The target is an AsnC family transcriptional regulator from Halobacteria.

Target sequence: MAQDALDETDRGILYMLQQNARKTTAAEIAEAVGVSAGTVRNRIDRLEERGVLEGYIPDIDYETAGFELHILFTCTSETQPTTEFVEEVLDQHGVVTVRKLLAGDQNLHVEAVGTSTADISRIAKILQECGLDISRSEVLETEFRQPFNHFGQQLADEG

Starting minibinder sequence: HNSNSMDEGSFLVFRSIIRNLLEGLEELEEYLRLIEEAFRRGDDDRILRLIREAKEIVREYRRNQ

This is the structural model for those sequences.
């Protein structure tokens, strides 16, 4: 039942990937963490197999990319949404993120992008037809991210 | 007058967007009236323009802080 804990090598790999997975090579990670590139690749494979590392996505500014309607729908589902339902919502053209909260009101958050009222209307209709109560509809300006500080503690100690 | 091209449920979403953008600003009541008028005329392009304008109003207020 217990899963293996992340060790310092695992944490350093995750930190480097969170900074820029696209431009950071296994050799660069290996140098920073103090292991071989082969070890880095094996650890990444293991992190993926365990489900700790779920994937890699580019971070996109949608307004700069030409999608001026970037909307966050805050919804309430009376029953916990199934994975199949979430996947159906994600398959809708313009939906880019769905966040499921563990419990409570306003427990499903849907992030959508579009260039017209028709783009957004279609998504809103689908959410309502599926029985979701849309409590808020807001323009999302941007999102800021940083690596988890704990993952980088050992790297900061190298001088 | 043109028929409404979006349904009332969708209009309420866009009205909510305007309300949330302009909450607490003096332009709120005018823009709520304008978006309702655009909806009744079936003028979806104007609804989009009103959202653009509301976004700029918010950005302008923040620049003046």
């Amino acid at each position: 039942m217990a899963q293996d804990a992340l060790d310092e090598t695992d944490r350093g790999i995750l930190y480097m990937l969170q900074q820029n997975a696209r431009k950071t090579t296994a050799a660069e990670i290996a140098e920073a963490v103090g292991v071989s590139a082969g070890t880095v690749r094996n650890r990444i494979d293991r992190l993926e197999e365990r489900g700790v590392l779920e994937g890699y996505i580019p971070d996109i500014d949608y307004e700069t990319a030409g999608f001026e309607l970037h909307i966050l729908f805050t919804c309430t589902s009376e029953t916990q949404p199934t994975t199949e339902f979430v996947e159906e919502v994600l398959d809708q053209h313009g939906v880019v993120t769905v966040r499921k909260l563990l419990a409570g009101d306003q427990n499903l958050h849907v992030e959508a992008v579009g260039t017209s009222t028709a783009d957004i209307s279609r998504i809103a209709k689908i959410l309502q037809e599926c029985g979701l109560d849309i409590s808020r509809s807001e323009v999302l300006e941007t999102e800021f991210r940083q690596p988890f500080n704990h993952f980088g503690q050992q790297l900061a100690d190298e001088g | 007058h043109n028929s409404n091209s979006m349904d009332e449920g969708s209009f309420l979403v866009f009205r909510s967007i305007i309300r949330n953008l302009l909450e607490g600003l003096e332009e709120l009541e005018e823009y709520l009236r304008l978006i309702e008028e655009a909806f009744r005329r079936g003028d979806d392009d104007r609804i989009l323009r009103l959202i653009r304008e509301a976004k700029e109003i918010v950005r302008e207020y923040r620049r003046n802080q």

The structures and binding effects described here may be plausible, but all are computed predictions rather than measurements.

Can K55->I be regarded as beneficial for engaging the target, given that K55, in the binder's third helix, forms a salt bridge with target E63 and a hydrogen bond to the backbone of target E68?

No, it is predicted to be detrimental. The variant cannot be placed reliably on the target, probably because isoleucine offers this acidic patch neither a charge nor a side-chain hydrogen bond. The starting design remains the template, meaning the best design so far, on which each round builds.

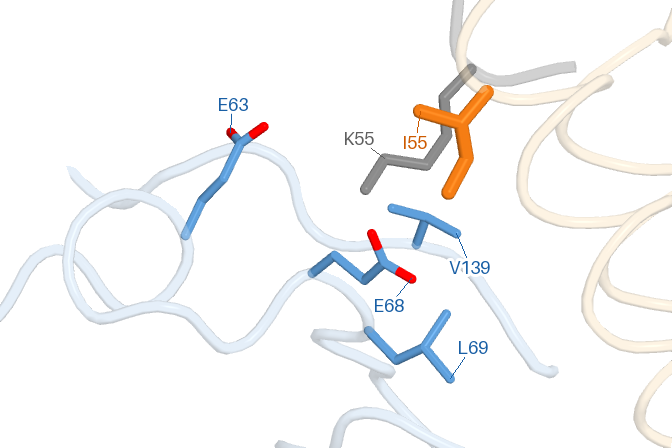
K55->I beside target E63, E68, L69 and V139, with the old side chain gray, the new one orange and target residues blue. Dashes in these pictures mark polar contacts in a single prediction; the discussion ignores those that don't recur across predictions.

Binder loop residue D7 rests against target K125. If D7->L were adopted, would it be worth keeping?

Not especially; predicted binding barely changes, and the template stays. L7 makes no lasting contact, and binder M6, S10 and R52 lose their packing against target T117, S121 and E68, respectively. Binder S16 gains a hydrogen bond to the backbone of target S137, which may offset those losses.

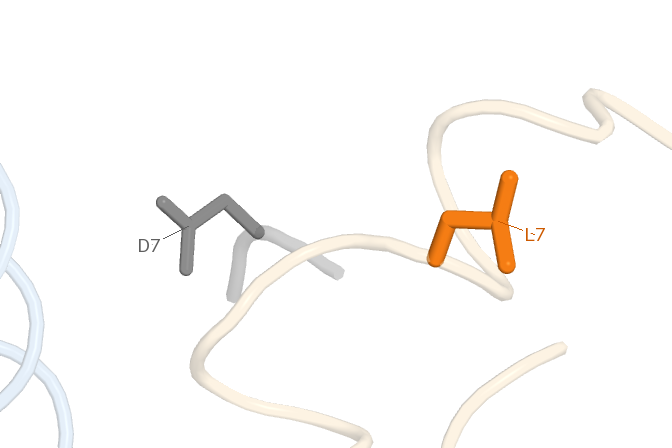
D7->L, with the old binder laid onto the new pose and no target residue near enough to draw.

How would you characterise the binding outcome of D44->K, at a third-helix position that only grazes target T117?

Predicted binding is severely impaired, and the mutation is dropped. No convincing bound arrangement emerges, which so slight an original contact does not explain. Introducing a positive charge here may disturb the local electrostatics.

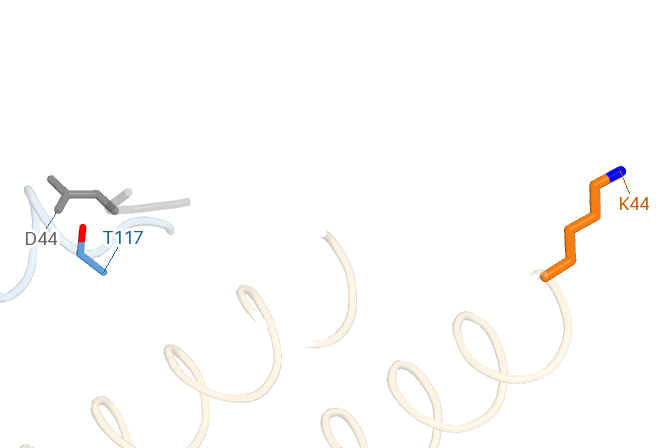
D44->K near target T117, with the variant laid onto the template's pose.

In the binder's first helix, V13 lies against target F73, and I17 against target I71 and S137. Can V13->T/I17->E be considered beneficial?

No, the pair is predicted to be highly detrimental and is discarded. The binder no longer docks with any certainty. Polar groups, especially a charged glutamate, are probably costly to bury against this hydrophobic strand surface, although the round cannot divide the blame between the mutations.

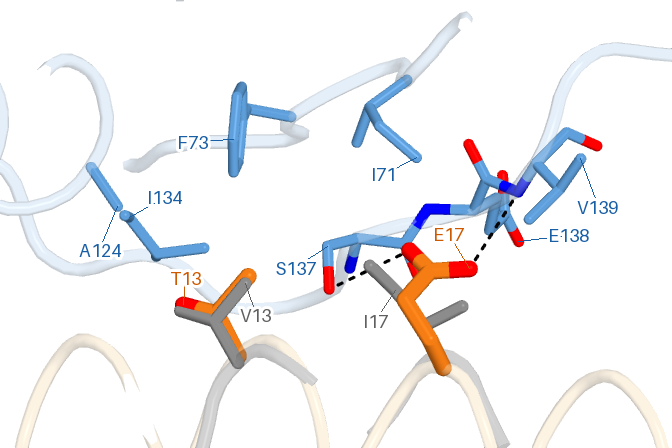
V13->T/I17->E with target residues including I71, F73, I134 and S137.

Binder S16, also in the first helix, brushes target S137. Would S16->D be worth keeping for binding purposes?

Yes, predicted binding improves, and S16->D enters the template. D16 forms a hydrogen bond to the backbone of target S137. A carboxylate is a good acceptor for an exposed backbone NH, so it plausibly secures the helix to this strand better than serine does.

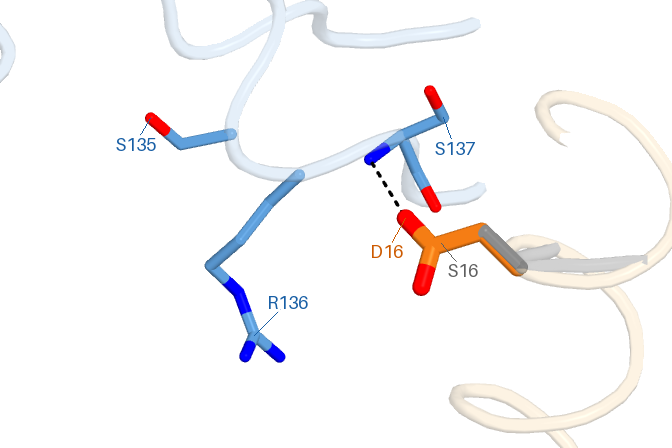
S16->D alongside target S135, R136 and S137.

What is the binding outcome of S3->P, in a binder loop position that has no persistent contact with the target?

Predicted binding is essentially unchanged, so the template keeps serine. P3 also stays clear of the target. Proline restricts the backbone, but that seems to matter little so near the start of the chain.

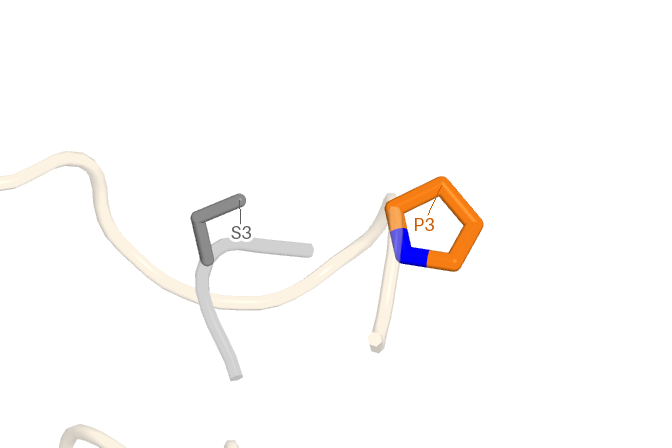
S3->P, with the old binder superimposed on the new pose and no target residue within drawing range.

Does R62->A benefit engagement, given that R62, in the binder's third helix, forms a salt bridge with target E141?

No, it is predicted to be inconsequential, and the template is retained. Alanine loses the bridge and makes no steady contact in its place. The ion pair may contribute little, as often happens when water competes for the charges.

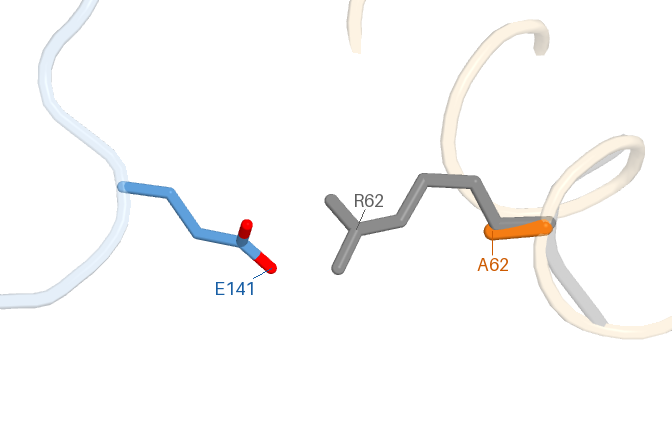
R62->A and target E141.

Binder F14, in the first helix, sits against target T117 and I120, while binder I51, in the third, just reaches target L69. If F14->Y/I51->H were adopted, would it be worth keeping?

No, predicted binding declines sharply, and no dependable complex is found. Both mutations add polar groups to hydrophobic side chains, which could upset the interface or the packing between the binder's helices. Neither is tested alone, so their separate effects are unknown.

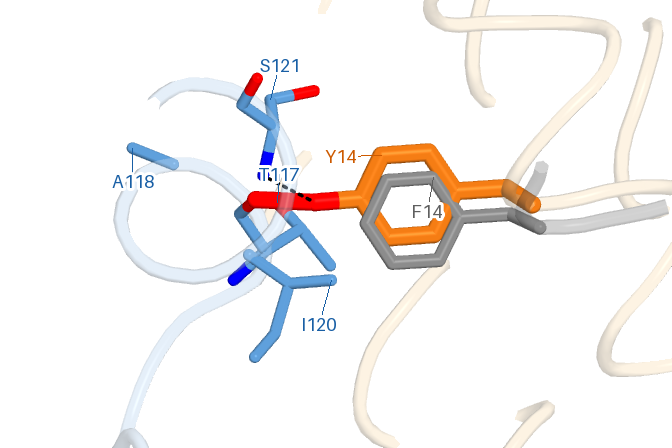
F14->Y among target T117, A118, I120 and S121.

How would you describe the outcome of R59->K, where the original third-helix arginine forms a salt bridge with target E63?

Modelled binding is about the same, and R59 stays in the template. K59 preserves the bridge, suggesting that a positive charge on a long, flexible side chain serves here without arginine's particular shape.

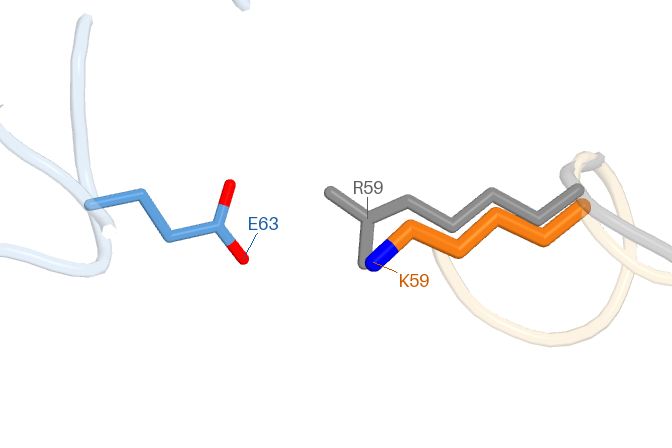
R59->K next to target E63.

Can D44->Y be regarded as beneficial, when the binder's aspartate only skims target T117?

No, its predicted effect is negligible, and it is not carried forward. Y44 makes the same marginal contact. Since a large, neutral side chain is tolerated, the earlier lysine result more likely reflects added positive charge than size or the loss of aspartate.

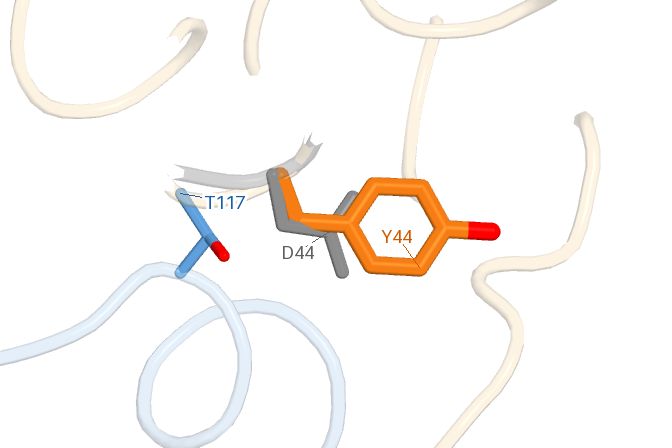
D44->Y beside target T117.

If R62->Q replaced the binder arginine that pairs with target E141, would it be worth retaining?

Not especially; computed binding hardly moves, so the template stands. Glutamine could in principle form a hydrogen bond to glutamate, but Q62 finds no stable partner on the target. Together with the alanine result, this suggests that the salt bridge is dispensable.

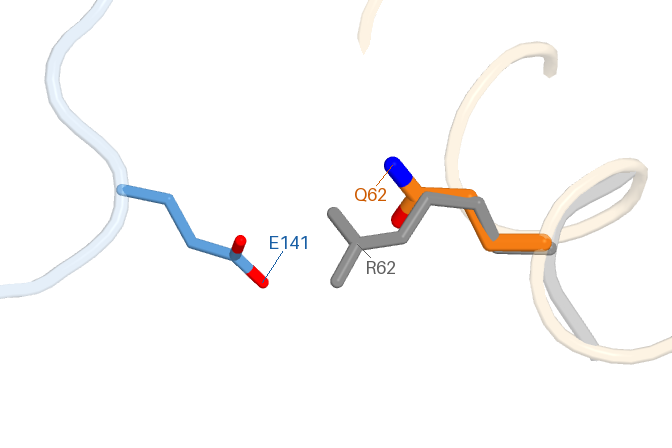
R62->Q shown with target E141.

In the binder's third helix, R52 lies along target E68 and forms a salt bridge with it. How would you characterise the outcome of R52->H?

Predicted binding is effectively unchanged, and the template keeps R52. H52 still nestles against target E68 and now forms a hydrogen bond to it, which may compensate for the missing ion pair.

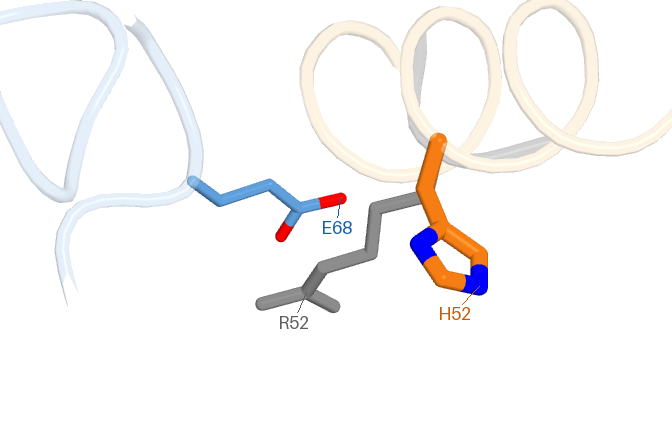
R52->H near target E68.

Binder N20, in the first helix, forms hydrogen bonds to target R136 and the backbone of target S137, and leans on target E138. Can N20->S be counted as a benefit?

No, it is predicted to make little difference, and N20 is retained. The shorter S20 only brushes target S137 and E138. The contacts alone do not explain this tolerance, though binder D16 may hold the strand well enough without asparagine's help.

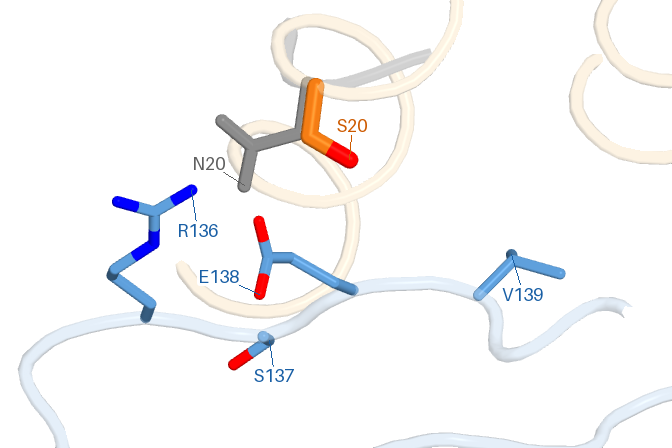
N20->S opposite target R136, S137, E138 and V139.

Binder L21, in the first helix, presses against target V139. If L21->P were adopted, would it deserve a place in the template?

No, expected binding falls steeply, and the variant has no well-defined position on the target. Proline removes leucine's hydrophobic reach and lacks the backbone NH used in helical hydrogen bonding, so both the contact and the helix may suffer.

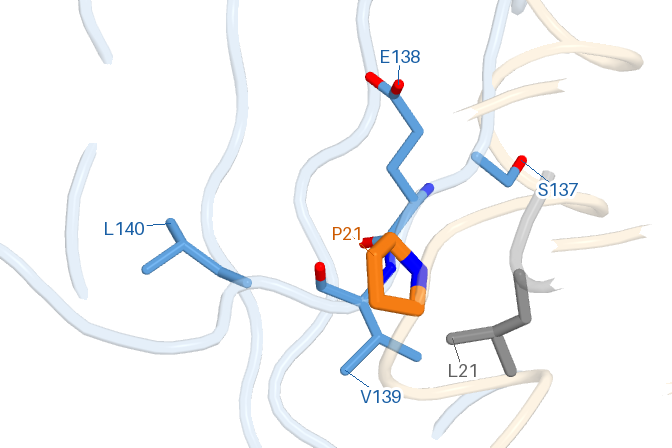
L21->P near target S137, E138, V139 and L140, with the variant laid onto the template's pose.

What happens to binding with I17->Y, which replaces the binder isoleucine resting on target I71 and S137?

It is predicted to be greatly impaired, so I17 stays. No trustworthy docking is obtained. Tyrosine is probably too bulky or too polar for this spot, and a need for a compact hydrophobic residue would also fit the earlier round that included glutamate here.

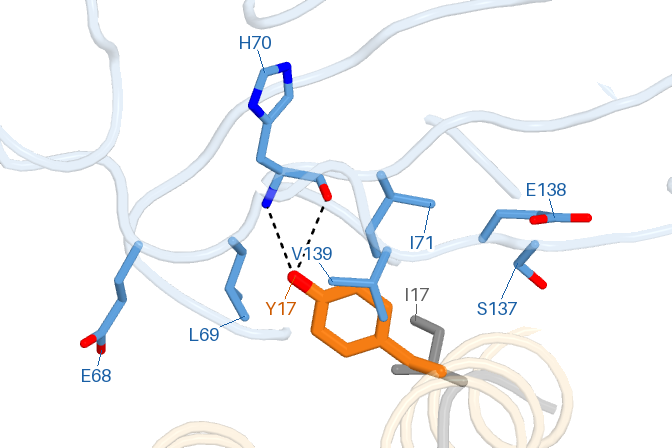
I17->Y with target residues including L69, I71, S137 and V139.

Binder F11, in the first helix, has no regular target contact, and binder D44 lightly touches target T117. Can F11->Y/D44->L be regarded as beneficial?

No, the pair is predicted to be detrimental and is set aside. Y11 remains off the target, the backbone of L44 forms a hydrogen bond to target T117, and binder S10 gains a hydrogen bond to target S121. These gains do not account for the decline. The cost may lie within the binder's own fold, but it cannot be assigned to either mutation.

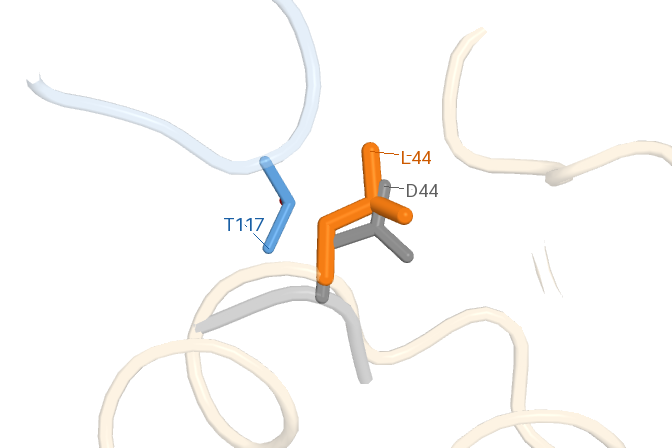
D44->L next to target T117.

Binder G9, in the first helix, scarcely reaches target Q128. Would G9->F be worth keeping?

Yes, modelled binding improves, and F9 joins D16 in the template. The ring settles against A124, K125 and Q128 on a target helix. Binder D7 also gains a salt bridge with target K125, and binder S10 trades its packing against target S121 for a hydrogen bond. Phenylalanine probably covers surface that glycine leaves bare, including the nonpolar stems of lysine and glutamine, and may also steady the binder's helix.

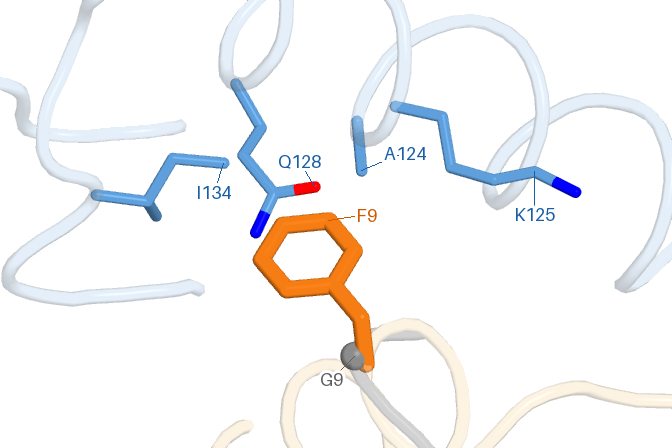
G9->F with target A124, K125, Q128 and I134.

How would you characterise the outcome of D44->N, which neutralises the binder aspartate in glancing contact with target T117?

Predicted binding is much the same, and the template keeps D44. N44 still only grazes target T117, while elsewhere binder V13 loses its contact with target F73. As with tyrosine, the result suggests that position 44 does not require a negative charge.

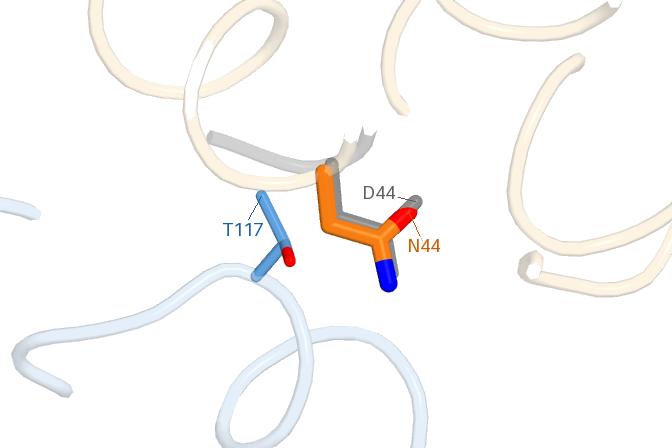
D44->N alongside target T117.

Neither binder S5, in a loop, nor binder L28, in the second helix, keeps contact with the target. Can S5->G/L28->R be regarded as beneficial for engagement?

Yes, it is predicted to be beneficial, and both mutations enter the template. Neither new residue engages the target steadily, but binder D16 now also fits against target S137, while binder I47 loses its contact with target T117. These shifts do not clearly explain the gain. A more flexible loop or a more favorable overall charge could contribute, though the round isolates neither.

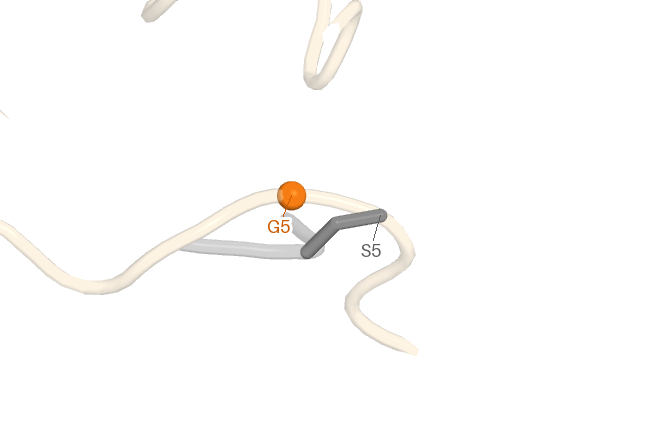
S5->G, with no target residue close enough to appear.

The best design overall carries S5->G/G9->F/S16->D/L28->R. It is predicted to bind far better than the starting design, and its interface is modelled with confidence.

Final sequence: HNSNGMDEFSFLVFRDIIRNLLEGLEEREEYLRLIEEAFRRGDDDRILRLIREAKEIVREYRRNQ

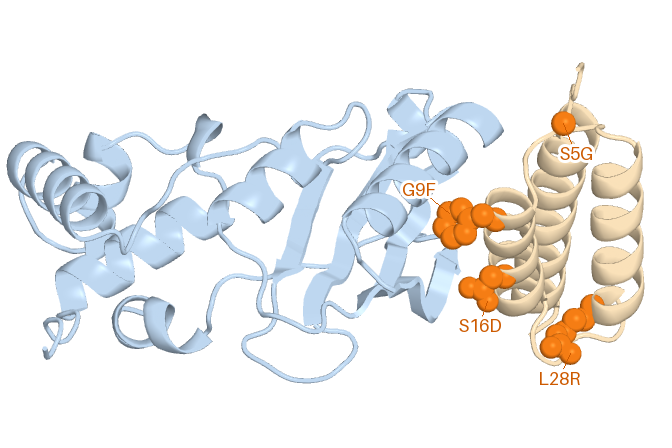
The whole final complex, with the target pale blue, the binder pale orange and side chains that differ from the start as orange spheres.

For this target, the predictions favor a first helix with a closely fitting hydrophobic face: binder V13 on target F73, F14 on target T117 and I120, I17 on target I71 and S137, and L21 on target V139. They favor extending that face with an aromatic ring at binder position 9, against target A124, K125 and Q128, and placing an acceptor such as aspartate at position 16 for the backbone of target S137. Away from the interface, binder G5 and R28 are favored as a pair.

On the third helix, they favor lysine at binder position 55, facing target E63 and E68, while binder L48 supplies an untested hydrophobic contact with target L69. Other polar binder positions appear more forgiving: 59 accepts lysine, 52 accepts histidine, 20 accepts serine, and 62 can lose its salt bridge.

The predictions argue against tyrosine at binder position 17, proline at 21, lysine at 44 and isoleucine at 55. They also disfavor the combination F11->Y/D44->L and, more strongly, making the binder's hydrophobic positions more polar through V13->T/I17->E or F14->Y/I51->H.